Nanobody mutations against N-acetylmuramoyl-L-alanine amidase

Target, N-acetylmuramoyl-L-alanine amidase (possibly one domain of it): MPAGYTLDKNNVPYKKETGYYTVANVKGNNVRDGYSTNSRITGVLPNNATIKYDGAYCINGYRWITYIANNGQRCYIATGEVDKAGNRISSFGNFSAL

Starting nanobody, numbered sequentially along the chain: DVQLVESGGGSVQAGGSLRLSCAASGKTSNIAAMGWFRQAPGKEREGVAAGSTFDGSTYYADSVKGRFTVSLDNAENTVYLQMNSLKPEDTALYYCAAIDSRRRSPSPLKDFDYWGQGTQVTVSS

The predicted pose of the binder on its target:
Amino acid sequence: MPAGYTLDKNNVPYKKETGYYTVANVKGNNVRDGYSTNSRITGVLPNNATIKYDGAYCINGYRWITYIANNGQRCYIATGEVDKAGNRISSFGNFSAL
Amino acid sequence: DVQLVESGGGSVQAGGSLRLSCAASGKTSNIAAMGWFRQAPGKEREGVAAGSTFDGSTYYADSVKGRFTVSLDNAENTVYLQMNSLKPEDTALYYCAAIDSRRRSPSPLKDFDYWGQGTQVTVSS
Repeated sequence: MPAGYTLDKNNVPYKKETGYYTVANVKGNNVRDGYSTNSRITGVLPNNATIKYDGAYCINGYRWITYIANNGQRCYIATGEVDKAGNRISSFGNFSAL
Repeated sequence: DVQLVESGGGSVQAGGSLRLSCAASGKTSNIAAMGWFRQAPGKEREGVAAGSTFDGSTYYADSVKGRFTVSLDNAENTVYLQMNSLKPEDTALYYCAAIDSRRRSPSPLKDFDYWGQGTQVTVSS
């Protein structure tokens, strides 16, 4: 389990974290209704777009950020690949503090 | 099996406004998101703005935030881009694009499924 993460009630590694994420990929970053690449795509964060997030998950081979959309639904974005120990292998964007 | 047609491009002085439209036709019932991209000569195509038909969320590139507004009219299958306070650096070919919610995507990153032909926006100083 990666440093700073704790297991939530579903045994998923979770970390409360607030920050900004800016996409650095010409393809864009899928926005989903869950922390799996099998979850429904509900939008796309285009290249150079920035979103504020309020938490992170480490599951299913990725580090995910999460935030509440305008309609109150929780959204998830995979921001980079992780290994089995949760170490970051890649990033699809840049992070910045509040 | 979705066709996107942009309109509303043109020439304007710096500080001016333009409104782009993109009408979708064909099998549009499963469009999950629509967005706008732009490409200036000699530059890579970049994302500008996108809107979700699912939850109404909108997303903007930092360079246009506060000046551009994306909106969707689901009844008309049309996405708009209101461009205010235009600058010469906004000069580009603007493309409409859309994502089909029925297509599974095993990747966190995806090109949009459908693209329009583009509409030129020229901002003179």

All structures and outcomes described here were computed, with designs judged at the predicted binding interface, and none was measured.

The first design made p.Leu109Lys in the nanobody's CDR3, where the leucine lay against target Asn25, Lys27, Asn29 and Phe92. It came out behind the starting design in the prediction. No reliable binding position emerged, so the contacts offered no explanation.

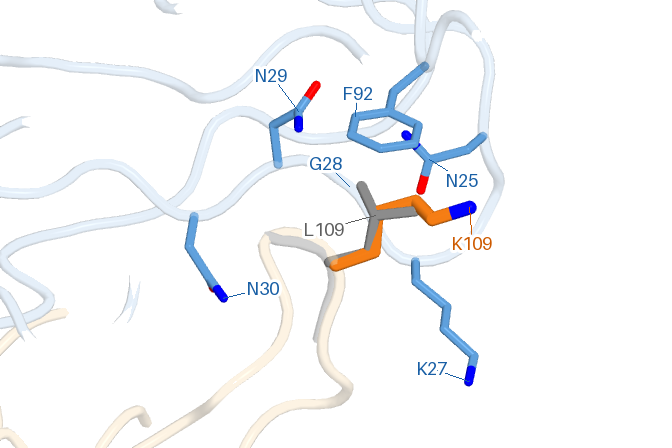
The p.Leu109Lys mutation near target Asn25, Lys27, Asn29 and Phe92, with the old side chain in gray, the new one in orange and target residues in blue. Here and below, any dashes link polar atoms that lie close in one sampled model; the text counts only contacts that most of the models share.

The mutation p.Leu109Tyr put an aromatic ring in place of the same leucine. It was predicted to bind more weakly than the start. Tyrosine kept target Asn25, Lys27 and Phe92 but lost Asn29. Among other shifts, nanobody Pro106 lost its backbone hydrogen bond to target Thr37, suggesting that the ring displaced the loop.

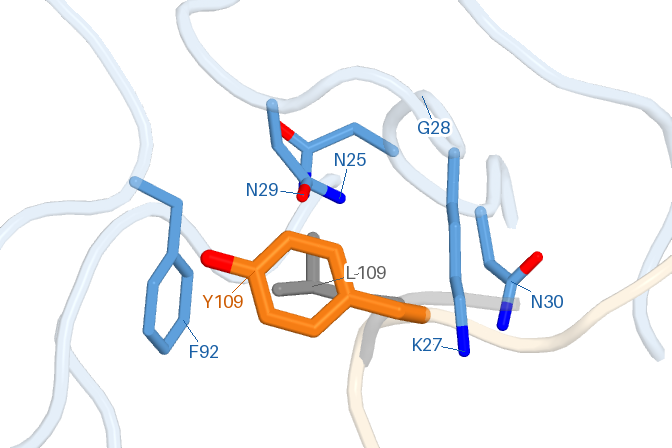
The p.Leu109Tyr mutation beside target Asn25, Lys27, Asn29 and Phe92.

With p.Leu109Pro, that leucine gave way to a residue that restricts the backbone. The predicted effect was negative, and the complex could not be modelled with confidence. Proline may have been too short or too rigid for this spot.

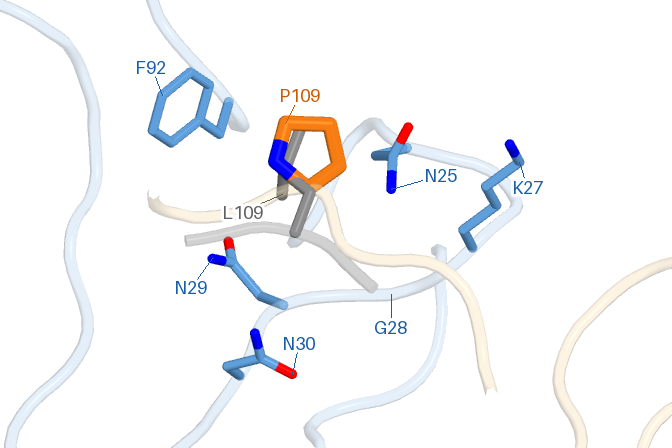
The p.Leu109Pro mutation with target Asn25, Lys27, Asn29 and Phe92.

In CDR2, p.Ser52Tyr replaced a serine that hydrogen bonded to the backbone of target Thr42. This was predicted to diminish binding greatly. There was no dependable model to inspect, but a serine that reaches the target's main chain probably leaves little room for a ring.

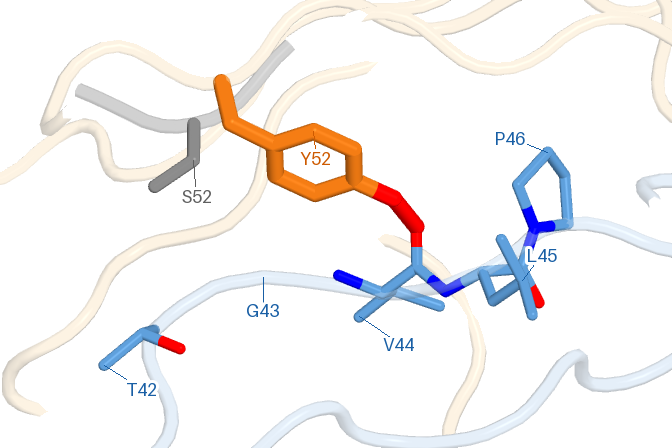
The p.Ser52Tyr mutation by target Thr42, Gly43 and Val44.

The next design, p.Pro108Ile, changed a CDR3 proline that rested on target Tyr62, Ala78 and Phe92 and shared a backbone hydrogen bond with Asn30. It came out far behind in the prediction, with an uncertain placement. Isoleucine is also nonpolar, so the proline's shape or stiffness probably mattered.

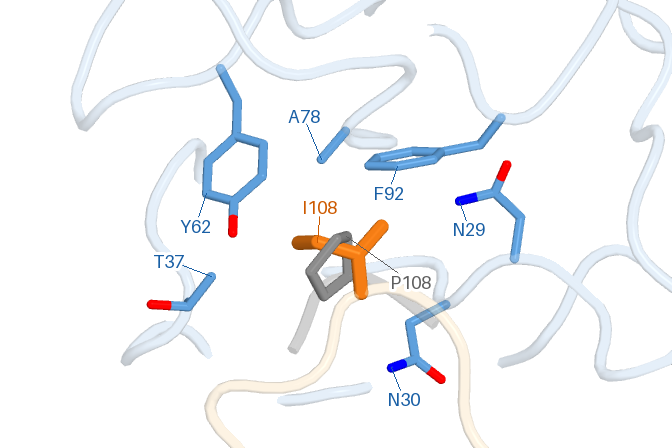
The p.Pro108Ile mutation among target Asn30, Tyr62, Ala78 and Phe92.

In CDR1, p.Ala32Tyr enlarged an alanine that only grazed target Ile41 and Thr42. The design was predicted to bind more weakly than the start. It gave no trustworthy arrangement, leaving open whether the ring crowded the target or the nanobody's own loops.

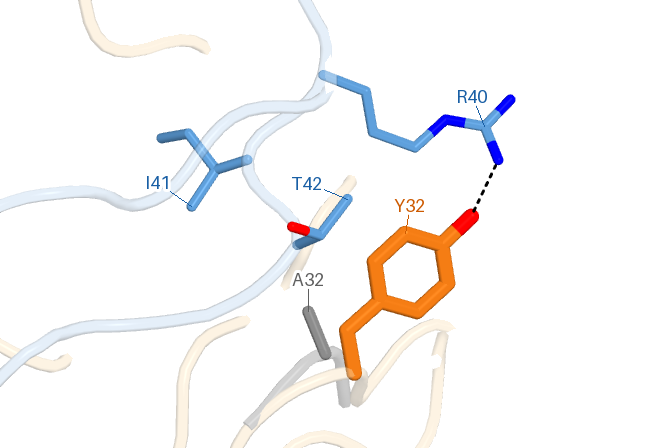
The p.Ala32Tyr mutation near target Arg40, Ile41 and Thr42.

One design combined p.Leu109Lys and p.Lys110Pro in CDR3. The leucine had lain against target Asn25, Lys27, Asn29 and Phe92, while the original Lys110 only brushed Lys27, Gly28, Asn30 and Ile41. The pair came out ahead in the prediction and became the best design so far, with both mutations carried forward. Pro110 settled against target Lys27, Gly28, Asn29, Asn30 and Val44. Lys109 touched target Asn25, Lys27 and Phe92, and its backbone hydrogen bonded to Asn30. Elsewhere, nanobody Ala50 shifted from target Pro46 to Val44, and nanobody Asp111 left target Lys27. Since p.Leu109Lys alone had been unfavorable, the proline probably helped by fixing the loop in a close-fitting shape, although it was never tested without Lys109.

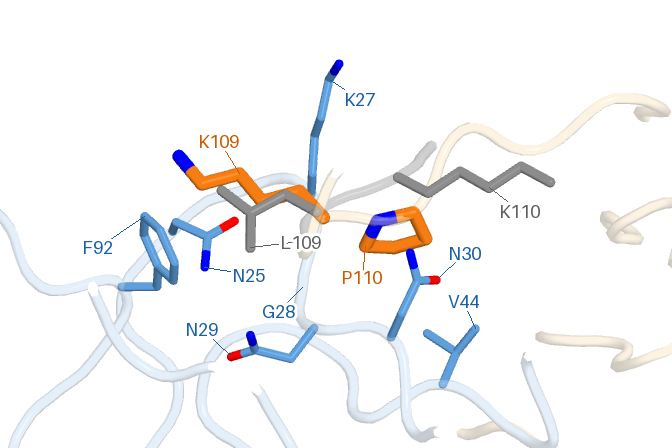
The p.Leu109Lys and p.Lys110Pro mutations along target Asn25, Lys27, Gly28, Asn29, Asn30, Val44 and Phe92.

On that background, p.Ala33Val added bulk to a CDR1 alanine that sat against target Gly43. It was predicted to boost binding greatly and was kept, making this the best design so far. Valine held on to target Gly43 and also reached Val44, while framework Asp62 gained contact with target Asn48 and Ala49. Glycine has no side chain, so the valine probably filled spare room above it while meeting the nonpolar Val44.

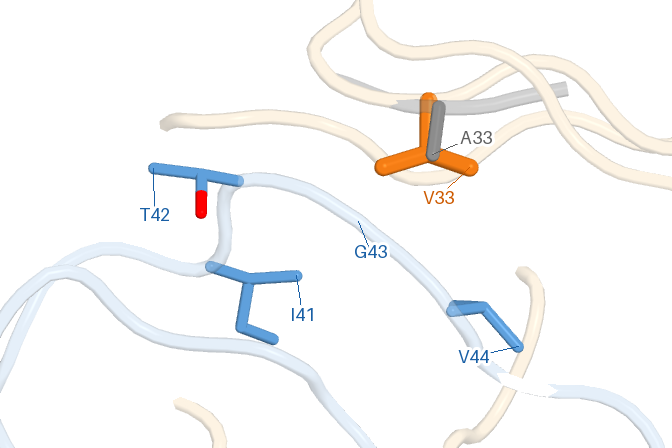
The p.Ala33Val mutation facing target Gly43 and Val44.

The mutation p.Lys109Pro removed the lysine that touched target Asn25, Lys27 and Phe92 and whose backbone bonded to Asn30. Against the best design so far, the predicted effect was strongly negative. No convincing complex was obtained. As with p.Leu109Pro, the ring may have lacked the reach or flexibility needed here.

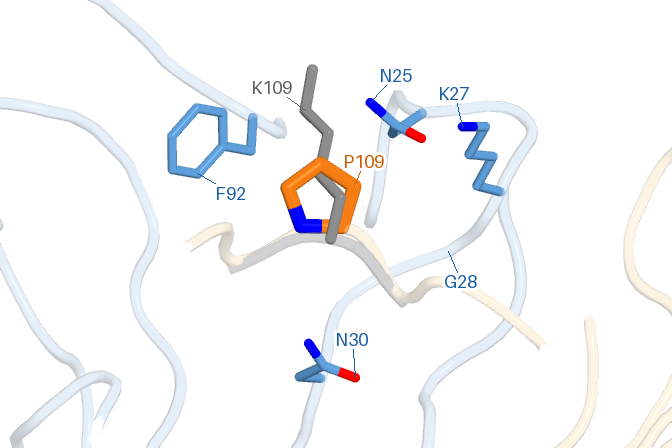
The p.Lys109Pro mutation near target Asn25, Lys27, Asn30 and Phe92.

Next door, p.Pro110Glu replaced the proline nestled against target Lys27 through Asn30 and Val44. It was predicted to bind far more weakly, and its position on the target was unresolved. Any attraction between glutamate and target Lys27 apparently could not make up for losing a compact, rigid ring.

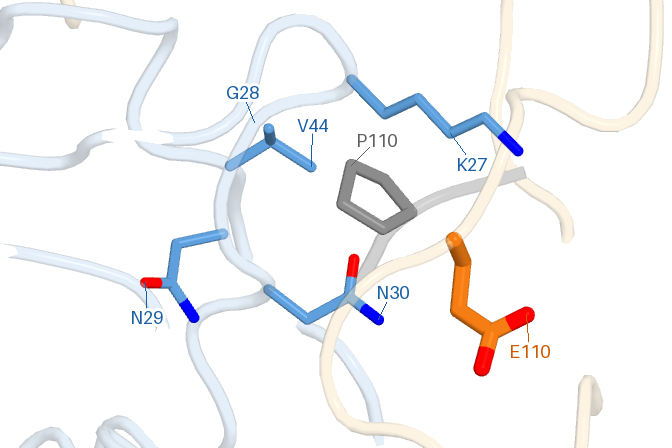
The p.Pro110Glu mutation with target Lys27, Gly28, Asn29, Asn30 and Val44.

Another design paired p.Pro106Ser with p.Lys109Pro. The backbone of Pro106 had hydrogen bonded to target Thr37, and Lys109 had met Asn25, Lys27, Asn30 and Phe92. The pair came out far behind the best design so far in the prediction. Ser106 only skimmed target Thr37 and Tyr62. Pro109 kept target Lys27 and the backbone bond to Asn30 but lost Asn25 and Phe92, consistent with too short a reach. Because p.Lys109Pro had already fared very poorly alone, the serine's share was unclear.

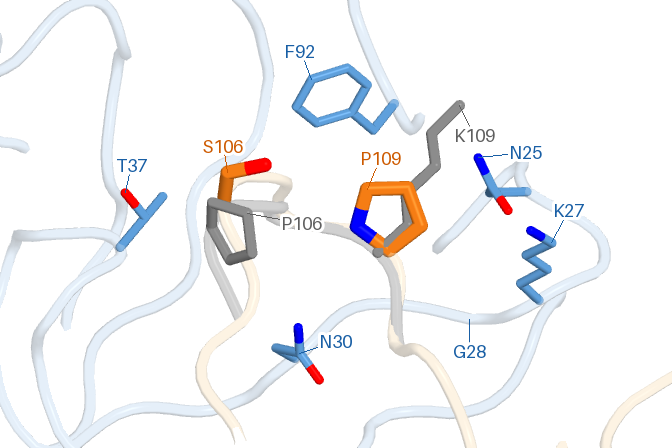
The p.Pro106Ser and p.Lys109Pro mutations beside target Asn25, Lys27, Asn30, Thr37 and Phe92.

Back in CDR1, p.Val33Ile lengthened the side chain lying on target Gly43 and Val44. Predicted binding was essentially unchanged, and valine was retained. Isoleucine kept those contacts and added target Ile41, while nanobody Asp55 gained a hydrogen bond to target Asn71. Valine had probably already filled the space that mattered.

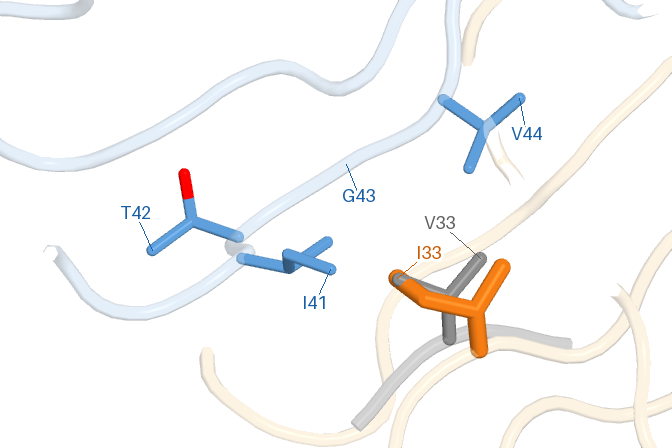
The p.Val33Ile mutation against target Ile41, Gly43 and Val44.

The mutations p.Lys109Asp and p.Phe112Tyr were made together in CDR3. The lysine had contacted target Asn25, Lys27, Asn30 and Phe92, and the phenylalanine had leaned on Val44. They were predicted to diminish binding sharply. Asp109 hydrogen bonded to target Asn25 and kept Lys27 and the backbone bond to Asn30, but lost Phe92. Tyr112 hardly reached target Val44. Reduced nonpolar contact at either site could have been responsible, and placing a negative charge beside target Lys27 did not rescue the design.

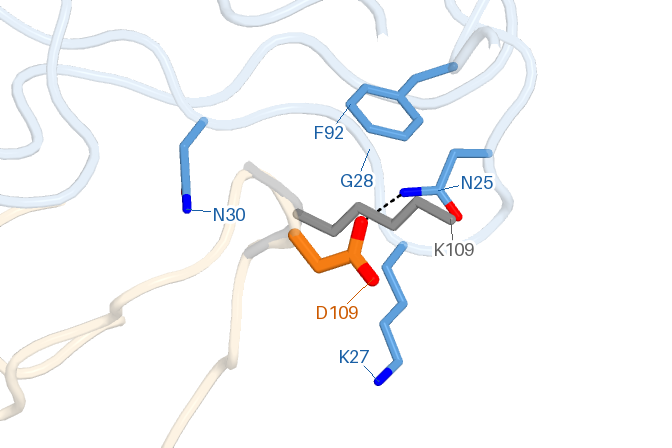
The p.Lys109Asp mutation near target Asn25, Lys27, Asn30 and Phe92.

A further design carried p.Pro106His and p.Phe112Asn, changing the proline whose backbone bonded to target Thr37 and the phenylalanine on target Val44. The predicted effect was large and negative. His106 preserved the bond to target Thr37 and added one to Asn38, but Asn112 made no lasting contact, and nanobody Tyr59 lost target Ile51. Losing the aromatic cover on target Val44 was a plausible cause, though a looser loop without Pro106 could also have contributed.

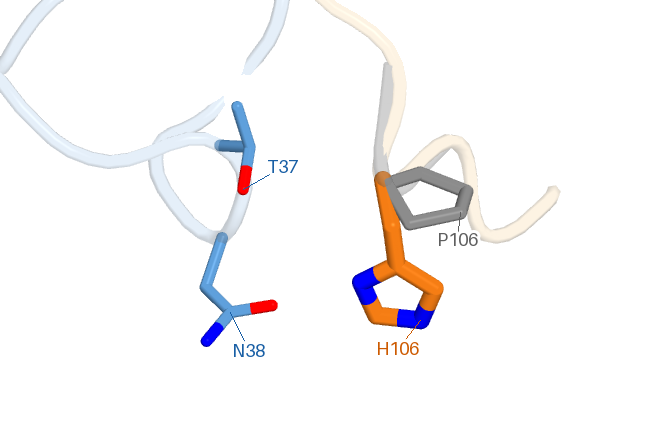
The p.Pro106His mutation by target Thr37 and Asn38.

With p.Ser105Pro, a ring was introduced at a CDR3 residue whose backbone hydrogen bonded to target Arg32. The design came out about level with the best design so far in the prediction and was not kept. Proline preserved the bond and touched target Ile41, but nanobody Arg104 now lay close to target Arg40. Repulsion between those positive charges may have offset the added contact.

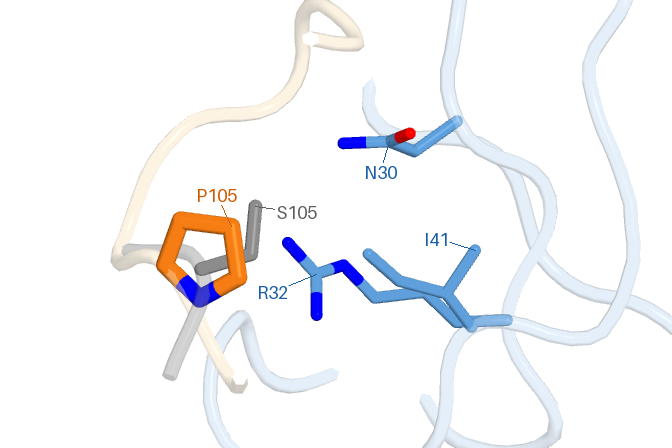
The p.Ser105Pro mutation with target Asn30, Arg32 and Ile41.

The pair p.Ser107Leu and p.Pro108Leu changed the middle of CDR3. The serine's backbone had bonded to target Asn30 and Arg32, while the proline had bonded to Asn30 and rested on Tyr62, Ala78 and Phe92. This design was predicted to bind much more weakly. The leucines kept those contacts, yet nanobody Pro106 lost its bond to target Thr37 and nanobody Lys109 lost target Phe92. The cost seemed to fall on the neighbors, as if the loop had shifted, and could not be assigned to either mutation.

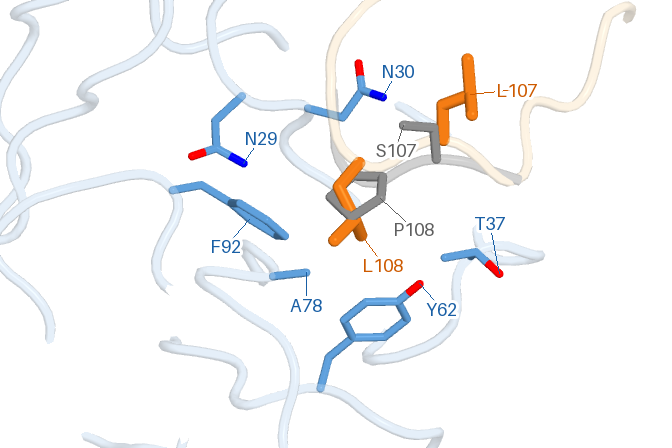
The p.Ser107Leu and p.Pro108Leu mutations among target Asn30, Thr37, Tyr62, Ala78 and Phe92.

Combining p.Ser52Leu with p.Lys109Pro altered both the serine bonded to the backbone of target Thr42 and the lysine spanning target Asn25, Lys27 and Phe92. The design fell far behind in the prediction and could not be placed reliably. Leucine cannot make the serine's side-chain hydrogen bond, but p.Lys109Pro alone could have accounted for the result.

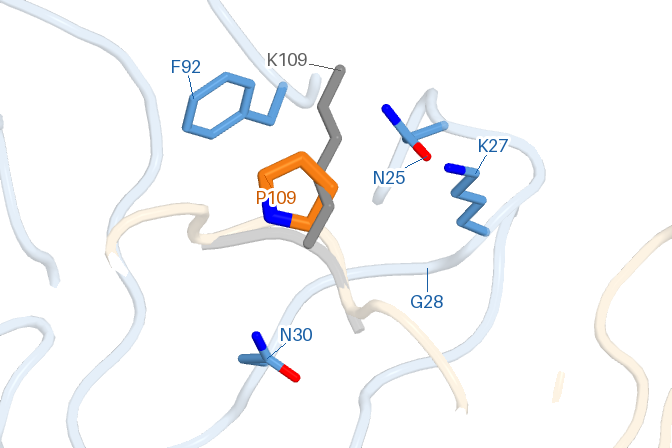
The p.Lys109Pro mutation alongside target Asn25, Lys27, Asn30 and Phe92.

The single mutation p.Ser52Arg put a long, charged side chain where serine had bonded to the backbone of target Thr42. It was predicted to diminish binding severely, and no dependable complex emerged. Arginine and tyrosine can both form hydrogen bonds, so their similar results suggested that the serine's small size mattered.

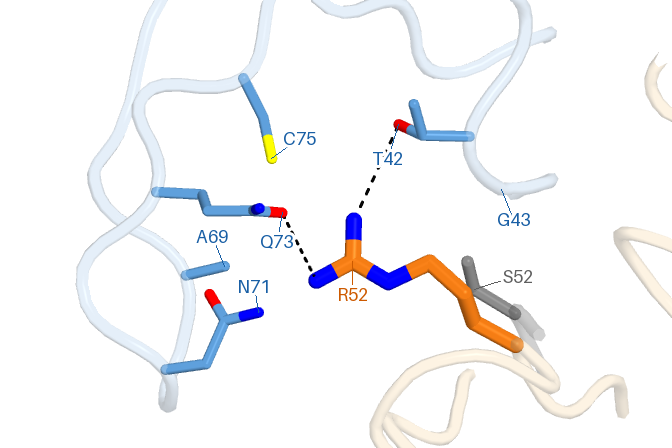
The p.Ser52Arg mutation near target Thr42, Gly43, Asn71 and Gln73.

In p.Pro108Thr, a small polar residue replaced the proline that sat on target Tyr62, Ala78 and Phe92 and bonded to Asn30. The predicted effect was negative relative to the best design so far. Threonine kept all these contacts, but nanobody Lys109 lost target Phe92, as it had in the design with Leu108. The proline probably served both to fit the nonpolar patch and to hold its neighbor in place.

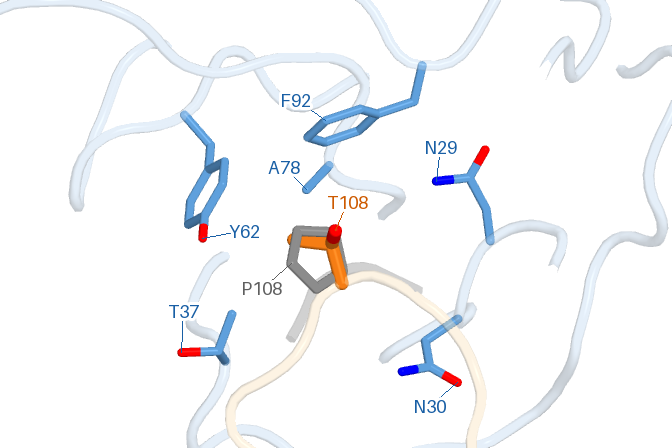
The p.Pro108Thr mutation against target Asn30, Tyr62, Ala78 and Phe92.

The best design overall carried p.Ala33Val, p.Leu109Lys and p.Lys110Pro. It was predicted to bind far more tightly than the start, and its interface was modelled with confidence.

Final nanobody: DVQLVESGGGSVQAGGSLRLSCAASGKTSNIAVMGWFRQAPGKEREGVAAGSTFDGSTYYADSVKGRFTVSLDNAENTVYLQMNSLKPEDTALYYCAAIDSRRRSPSPKPDFDYWGQGTQVTVSS

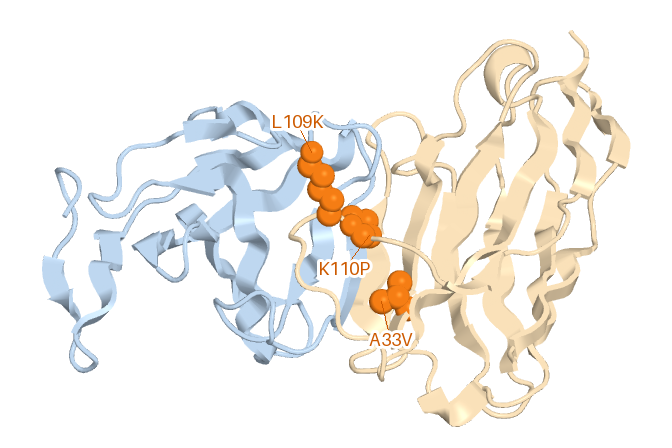
The whole final complex, with the target in pale blue, the nanobody in pale orange and the side chains that differ from the start as orange spheres.

Overall, the predictions favored close nonpolar cover of target Gly43 and Val44. That meant valine or isoleucine at nanobody position 33 and proline at 110, and probably phenylalanine at 112, although that residue was changed only alongside others. They also favored a CDR3 whose backbone, from 105 to 109, hydrogen bonded to target Asn30, Arg32 and Thr37, with Pro108 seated on target Tyr62, Ala78 and Phe92. Position 105 accepted serine or proline. At 109, the favored side chains were long enough to reach target Asn25 and Phe92, with lysine preferred only in company with Pro110.

In CDR2, the predictions favored a small serine at 52, bonded to the backbone of target Thr42. The rest of the modelled interface rested on residues that were never varied: nanobody Phe54 on target Arg40 and Thr42, Asp55 on Asn71, Tyr59 in a largely nonpolar patch including Leu45, Ile51 and Tyr67, and Asp62 bonded to Asn48 and Thr50. The predictions argued against bulky residues at nanobody position 52, tyrosine at 32 or 109, proline at 109, glutamate at 110 and replacing Pro108. Extra contacts at a mutated residue did not ensure a predicted gain, so the fit of the surrounding loop deserved as much attention as the new side chain.